# Supplementary note: sequence edits in an antibody Fv against an acyl carrier protein

The target was an acyl carrier protein from Streptomyces, possibly one domain of it: METVYQMMATTLSEHFGVPEDHIHPDATFEELDVDSLARAEMLAVVEGRLKVTLDQEPGGLTLGEAAARIERLLAGGTGGAATAAAPPPGTGPASLPGPLL

The starting binder was an antibody Fv with heavy (HC) and light (LC) variable domains, each numbered sequentially: VH: EVQLQESGPSLVKPSQTLSLTCSVTGDSVTSNVWSWIRKFPGNKLEYMGYINKIGSTGYHPSLKSRISITRDTSKNQYYLQLNSVTTEDTATYYCASELDDVWGAGTTVTVSS VL: DIVLTQSPATLSVTPGDSVSLSCRASQSVLRVLHWYQQKSHESPRLLIKYASKSESGIPSRFSGSGSGTDFTLSINSVETEDFGMYFCQQDYKKIDTFGGGTKLEIK

Computed backbone of the complex, before any changes:
Amino acid sequence: METVYQMMATTLSEHFGVPEDHIHPDATFEELDVDSLARAEMLAVVEGRLKVTLDQEPGGLTLGEAAARIERLLAGGTGGAATAAAPPPGTGPASLPGPLL
Amino acid sequence: EVQLQESGPSLVKPSQTLSLTCSVTGDSVTSNVWSWIRKFPGNKLEYMGYINKIGSTGYHPSLKSRISITRDTSKNQYYLQLNSVTTEDTATYYCASELDDVWGAGTTVTVSS
Amino acid sequence: DIVLTQSPATLSVTPGDSVSLSCRASQSVLRVLHWYQQKSHESPRLLIKYASKSESGIPSRFSGSGSGTDFTLSINSVETEDFGMYFCQQDYKKIDTFGGGTKLEIK
Repeated sequence: METVYQMMATTLSEHFGVPEDHIHPDATFEELDVDSLARAEMLAVVEGRLKVTLDQEPGGLTLGEAAARIERLLAGGTGGAATAAAPPPGTGPASLPGPLL
Repeated sequence: EVQLQESGPSLVKPSQTLSLTCSVTGDSVTSNVWSWIRKFPGNKLEYMGYINKIGSTGYHPSLKSRISITRDTSKNQYYLQLNSVTTEDTATYYCASELDDVWGAGTTVTVSS
Repeated sequence: DIVLTQSPATLSVTPGDSVSLSCRASQSVLRVLHWYQQKSHESPRLLIKYASKSESGIPSRFSGSGSGTDFTLSINSVETEDFGMYFCQQDYKKIDTFGGGTKLEIK
């Protein structure tokens, strides 16, 4: 099964000519000289392959972090940790899952 | 290891609804992008539509008014429903996994009075 | 819709010949173009992904090239088991499209 990371890696190497030995999960788009237009085209490939719409590309993340974020959205996470002992509500800014779609 | 098997009628009358089932083994129906593809008697392939990992669907524009793709996670199956069929819908119907590149064996459906 | 035009419609060849099959897209699909083989009474079999990446178990005589709108599947030294239909597929847009196919047949 092709993963999101593999889709990203293949697009970077095959379409944008990034050397395969430079592509790894800890690399950033900046380190690979992948500008904002190329990132948008890469994400369009991922959207077409996965048949989804992604609202915003994650600037500043590593390839691994970007792929993992998309995989979590696709897992359909309901966000229901029903029994966790949480800090008291209302004592800080609420941390909510951002819209990534 | 992912396997797909189409099932359903081999003969449907014009104006009826064609209903097909794809049974999935070796993977969860929520873990892939699943599609229906058909092959016409002239060896032409048509991508009919998909259901993605989050359950959203998309359909070929020419079919959009009469096609439905759904899934049942408890049975690990997904389905094609094609309403108001005509003889032009006679084809071999395939289910396929997009991310594993696996196709079912296909089931031939004839639309005839 | 992205239209994929395959040519020629039919290739008649003798085993041992080398051939090239063409697929042309009506707009750029980057390199998100795949090649399938379908023999009589079988399901389509993926040969080449992303224009040029061979799938596991595919004989090395199959190779793919191209990007954007113009793509080629090459078969060096055709074998008798290679006869059948060949299709290109774009997977760049959410709704995929297929080419009309090229039939590879014995001369």

Every structure and every binding outcome below was computed from modeled complexes; none was measured.

## CDR-H3, CDR-L1 and CDR-L2 around target E2 and H15

Candidate 1 carried HC L99F in CDR-H3, LC L30V in CDR-L1 and LC Y50H in CDR-L2. My guess is that this set weakened binding. In the starting binder, which served as the first template, HC L99 packed on target M1 and L50, LC L30 packed on target H15, and LC Y50 hydrogen-bonded to target E2 and R49. HC F99 gained packing on target M7 and R49, but LC V30 only grazed H15, and LC H50 lay against H15 with both hydrogen bonds gone. The lost polar contacts probably cost more than the larger HC ring returned, although the edits were not separated. The template was unchanged.

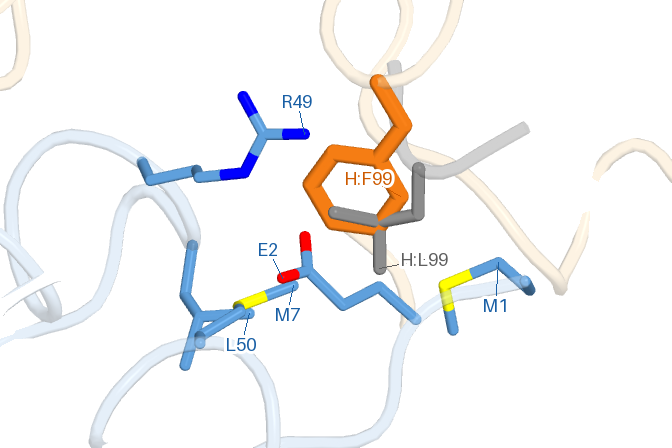
Close-up of HC L99F, with the old side chain in gray, the new one in orange and target residues M1, E2, M7, R49 and L50 in blue. Each close-up shows one of several predicted models, with close polar atoms joined by dashes; only those that persist from model to model count as bonds in the text.

Candidate 2 carried LC Y50F in CDR-L2 and LC D96L in CDR-L3. Here's my read on LC Y50F with LC D96L: probably a large loss in affinity. LC F50 packed on target T10 and H15 but, lacking a hydroxyl, could not keep the hydrogen bonds to target E2 and R49. LC D96 had formed a salt bridge with target K51, which uncharged L96 could not replace. HC E98 and HC D101 gained salt bridges with target K51 and R49 as the pose moved, yet these apparently did not compensate. The starting binder remained the template.

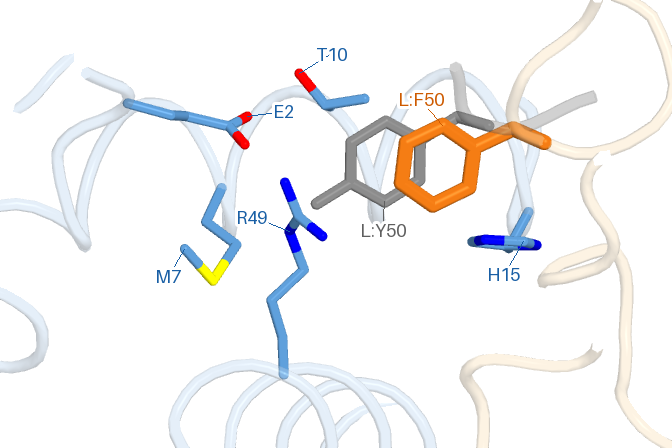
Close-up of LC Y50F with target residues E2, M7, T10, H15 and R49.

Candidate 3 carried HC Y50I in CDR-H2 and LC L30M in CDR-L1. Entry for HC Y50I with LC L30M: relative to the template, predicted binding deteriorated sharply. Beforehand, HC Y50 packed on target K51 and LC L30 on target H15. The model gave no reliable placement for the edited complex, so its new contacts could not be read. Losing the aromatic ring at HC 50 may have contributed, but the pair was not separated. Neither edit was carried forward.

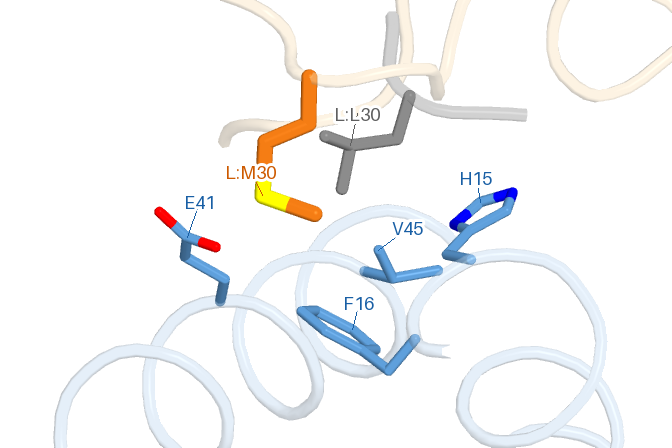
Close-up of LC L30M with target residues H15, F16, E41 and V45.

## CDR-H3 and CDR-H2 around target K51 and L74

Candidate 4 carried a single edit, HC E98D in CDR-H3. Against the template, HC E98D likely tied on predicted binding. Glutamate and aspartate both sat at the margin of target R49 and K51, without close packing or a salt bridge. The edit kept the negative charge and shortened the side chain, which plausibly mattered little for a residue in so loose a position. The template kept E98.

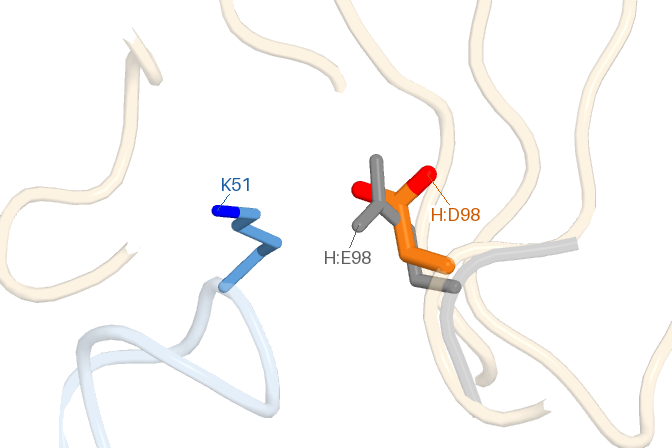
Close-up of HC E98D with target residue K51.

Candidate 5 carried HC N52F in CDR-H2, HC D100M in CDR-H3 and LC D96Q in CDR-L3. Record for HC N52F, HC D100M and LC D96Q; predicted outcome: a large loss of affinity. In the template, the side chains of HC N52 and HC D100 hydrogen-bonded to the backbone of target K51 and M1 respectively, and LC D96 formed a salt bridge with target K51. The edited complex had no dependable pose, so the fate of these contacts was unknown. Two nonpolar replacements at hydrogen-bonding positions are a reasonable suspicion, not a demonstrated cause. The template was retained.

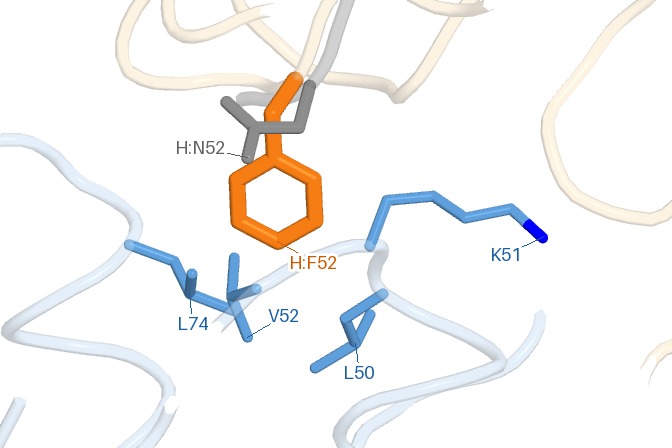
Close-up of HC N52F, with the variant laid onto the earlier design's pose, and target residues L50, K51, V52 and L74.

Candidate 6 carried only HC I54L, in CDR-H2. The HC I54L variant was predicted to bind more strongly than the template. Isoleucine and leucine both packed on target L74, so the listed contacts do not explain the gain. The two side chains are equally nonpolar but differently branched, and leucine's shape may have suited this surface better. HC L54 was carried forward into the new template.

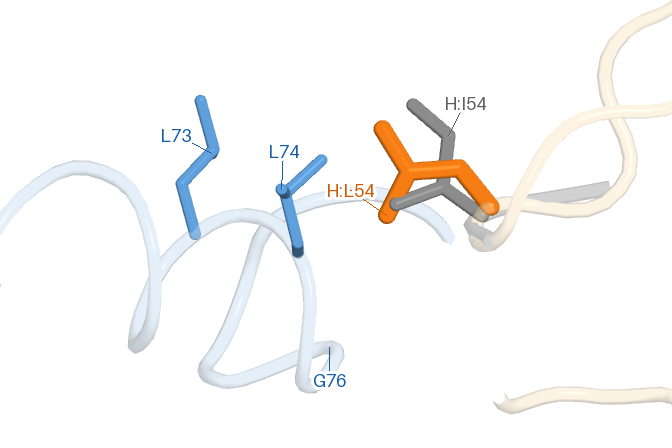
Close-up of HC I54L with target residues L73, L74 and G76.

## CDR-L3 and CDR-L1 over the target helices

Candidate 7 carried LC Y92L in CDR-L3. My guess is that LC Y92L left binding essentially unchanged. Tyrosine and leucine both packed on target A44 and V45, a small nonpolar patch that seemed to accept either. The pose shifted: HC E98 and HC L99 gained contacts at target R49 and K51, while LC L30 and LC R31 lost packing on target H15 and E14, and LC Y50 lost its hydrogen bond to E2. These changes may have offset one another. The template kept LC Y92.

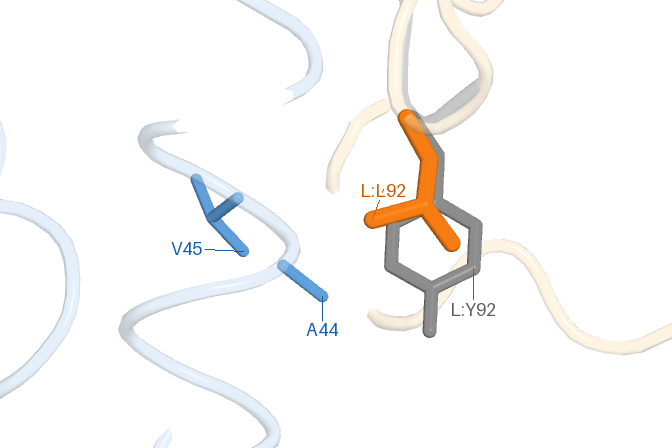
Close-up of LC Y92L, with the old binder laid onto the new pose, and target residues A44 and V45.

Candidate 8 carried HC Y50W in CDR-H2, LC R31H in CDR-L1 and LC D96Q in CDR-L3. Here's my read on HC Y50W, LC R31H and LC D96Q together: probably no real difference in affinity. HC W50 kept the packing on target K51. LC R31 had packed on target E14 and hydrogen-bonded to its backbone; LC H31 instead hydrogen-bonded to target T11 and packed on T11, E14, H15 and V45. LC Q96 lost the salt bridge with target K51. The new CDR-L1 contacts may have balanced that loss. None of the three edits entered the template.

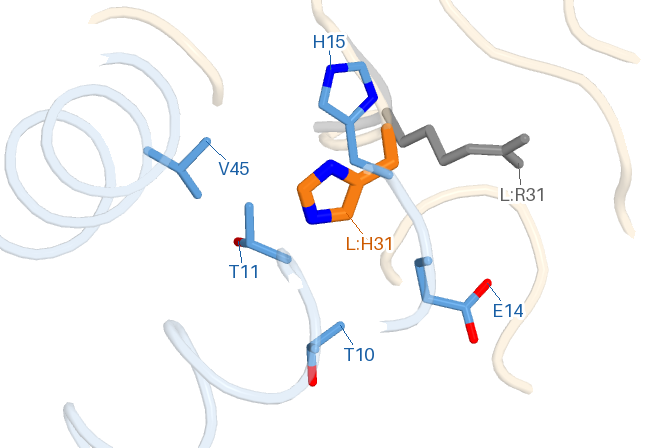
Close-up of LC R31H with target residues T10, T11, E14, H15 and V45.

Candidate 9 carried HC K53F in CDR-H2, LC R31F in CDR-L1 and LC Y92L in CDR-L3. Entry for HC K53F, LC R31F and LC Y92L: relative to the template, predicted binding improved. HC F53 kept the packing on target L74, LC L92 stayed on target A44 and V45, and LC F31 packed on target T11, H15, F16 and V45. HC L99 and HC D100 lost hydrogen bonds to target E2 and M1. The broader nonpolar contact of LC F31 offers a plausible reason, but the gain cannot be divided between the two phenylalanines; LC Y92L alone had tied on the same template. All three edits were carried forward.

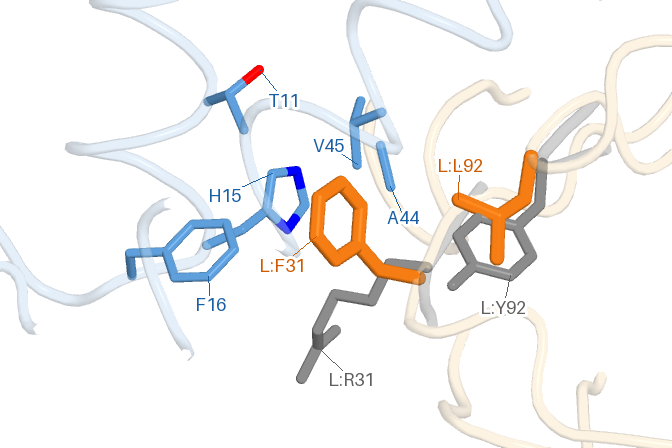
Close-up of LC R31F and LC Y92L, with the old binder laid onto the new pose, and target residues T11, H15, F16, A44 and V45.

## CDR-H1 and the aliphatic position in CDR-L3

Candidate 10 carried HC S31R in CDR-H1. Against the template, HC S31R likely tied on predicted binding. Serine and arginine both stayed at the fringe of target M1, so the added positive charge found no clear partner. Elsewhere, HC F53 gained packing on target M1 while HC L54 lost it on L74, an exchange consistent with little net effect. HC S31 stayed in the template.

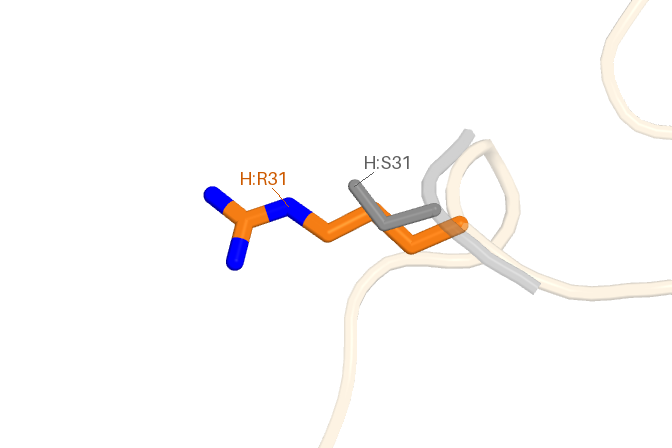
Close-up of HC S31R, where no target residue lies close enough to be drawn.

Candidate 11 carried HC V33Q in CDR-H1 and LC L92V in CDR-L3. Record for HC V33Q with LC L92V; predicted outcome: a loss of affinity. HC Q33 retained V33's packing on target L50 and K51, and its side chain added a hydrogen bond to the backbone of target R49. LC V92, however, only skimmed target A44 and G48, where L92 had packed on A44 and V45. The shorter side chain probably gave up useful nonpolar contact, though the edits were not isolated. The template was unchanged.

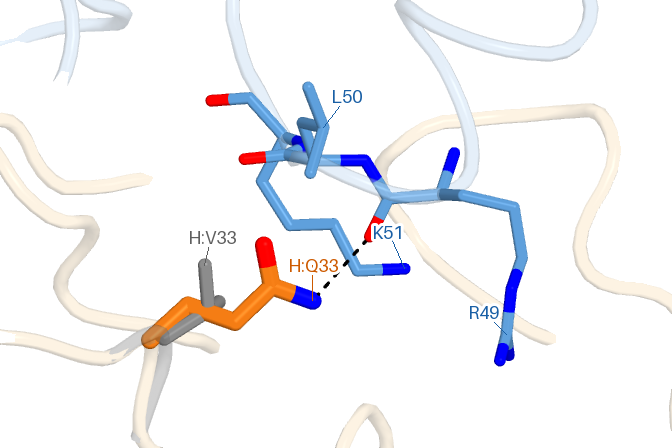
Close-up of HC V33Q, with the old binder laid onto the new pose, and target residues R49, L50 and K51.

Candidate 12 carried HC Y50L in CDR-H2 and LC L92I in CDR-L3. The variant with HC Y50L and LC L92I was predicted to bind far less strongly. Both new residues kept their predecessors' packing, HC L50 on target K51 and LC I92 on target A44 and V45. Elsewhere, HC E98 lost packing on K51, and LC K94 lost its contacts with target V52 and T53. Removal of the HC 50 aromatic ring is again a plausible contributor, but not an isolated one. Neither edit was kept.

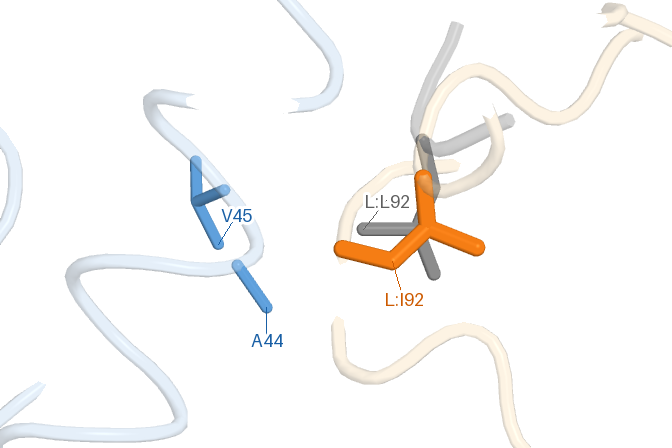
Close-up of LC L92I with target residues A44 and V45.

## CDR-H1 near target M1 and T78, with CDR-L1 near H15

Candidate 13 carried HC D27Y in CDR-H1, HC F53Y in CDR-H2 and LC F31N in CDR-L1. My guess is that this combination weakened binding. HC Y27 gained packing on target M1, and HC Y53 still packed on target L74. LC N31 kept only H15 of the four target residues that F31 had covered, losing T11, F16 and V45. Replacing an aromatic side chain with a small polar one there probably outweighed the gains near M1. The template retained all three original residues.

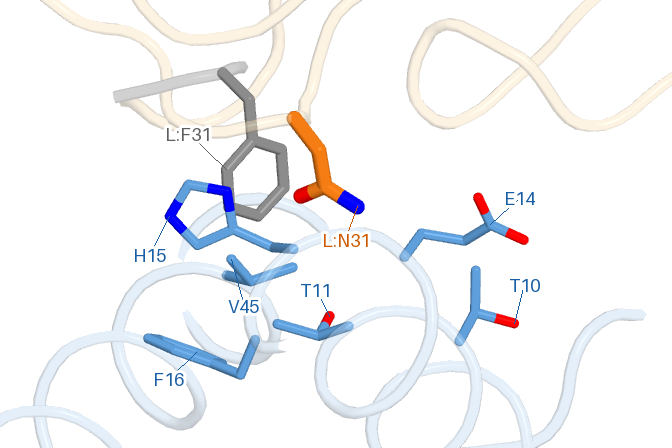
Close-up of LC F31N with target residues T10, T11, E14, H15, F16 and V45.

Candidate 14 carried HC T30V in CDR-H1 and LC D96K in CDR-L3. Here's my read on HC T30V with LC D96K: probably a loss in affinity. HC V30 packed on target T78, which T30 had only approached. LC K96 replaced a salt-bridging acid with a positive charge near target K51, so repulsion was a likely cost. LC D91 gained a salt bridge with K51, evidently without restoring the balance. Neither edit was carried forward.

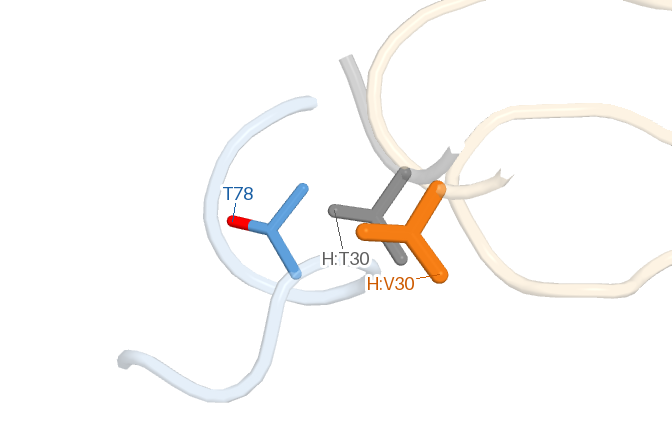
Close-up of HC T30V with target residue T78.

Candidate 15 carried HC N32D in CDR-H1 and LC V32S in CDR-L1. Entry for HC N32D with LC V32S: relative to the template, predicted binding improved. HC D32 packed on target M1, which N32 had only neared, whereas LC S32 gave up most of V32's contact with target V45. In the shifted pose, HC E98 formed a salt bridge with target R49, and HC L99 regained its backbone hydrogen bonding with E2. The new charge pairing may have helped, but credit belongs to the pair of edits. Both entered the template.

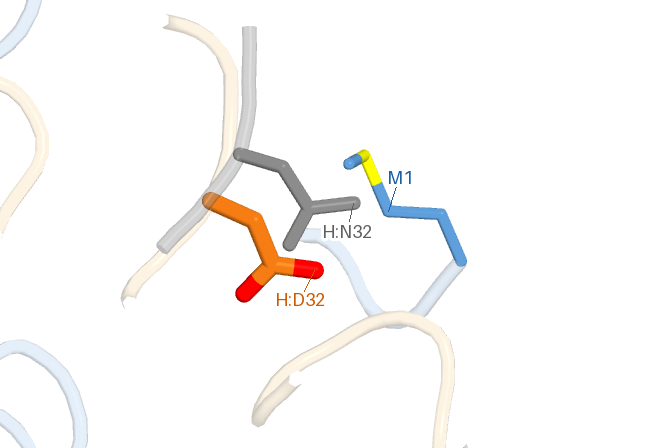
Close-up of HC N32D with target residue M1.

## The complete interface

Candidate 15 was the overall best, predicted to bind far more strongly than the starting binder. It combined HC N32D, K53F and I54L with LC R31F, V32S and Y92L: VH: EVQLQESGPSLVKPSQTLSLTCSVTGDSVTSDVWSWIRKFPGNKLEYMGYINFLGSTGYHPSLKSRISITRDTSKNQYYLQLNSVTTEDTATYYCASELDDVWGAGTTVTVSS VL: DIVLTQSPATLSVTPGDSVSLSCRASQSVLFSLHWYQQKSHESPRLLIKYASKSESGIPSRFSGSGSGTDFTLSINSVETEDFGMYFCQQDLKKIDTFGGGTKLEIK

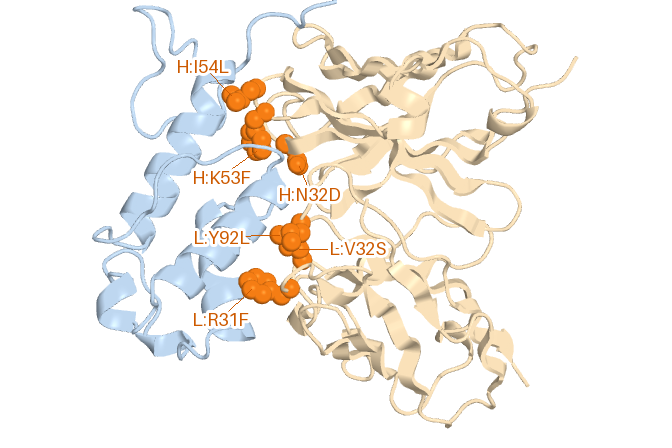
The whole final complex, with the target in pale blue, the binder in pale orange and the side chains that differ from the start as orange spheres.

## What this target wants from a binder

The predictions favor acidic side chains facing target R49 and K51. In the final model, HC E98, HC D101 and LC D91 paired with R49, and LC D96 with K51. Leucine and lysine at LC 96 appeared only in losing combinations; glutamine appeared in one large loss and one tie, so the acid looks preferable rather than proven essential.

Nonpolar side chains suit target L74: leucine at HC 54 was favored on its own, phenylalanine at HC 53 only within a set. At HC 50, against K51, an aromatic residue seems wise, since tryptophan appeared in a tie and isoleucine and leucine in large losses, always alongside other edits.

LC 31 favors phenylalanine over target T11, H15, F16 and V45, with asparagine best avoided. LC 92 accepts leucine or tyrosine; valine and isoleucine are doubtful. LC Y50 merits keeping for its hydrogen bonds to target E2 and R49, as both replacements accompanied losses. Near M1, aspartate at HC 32 is favored, though only as tested with LC V32S.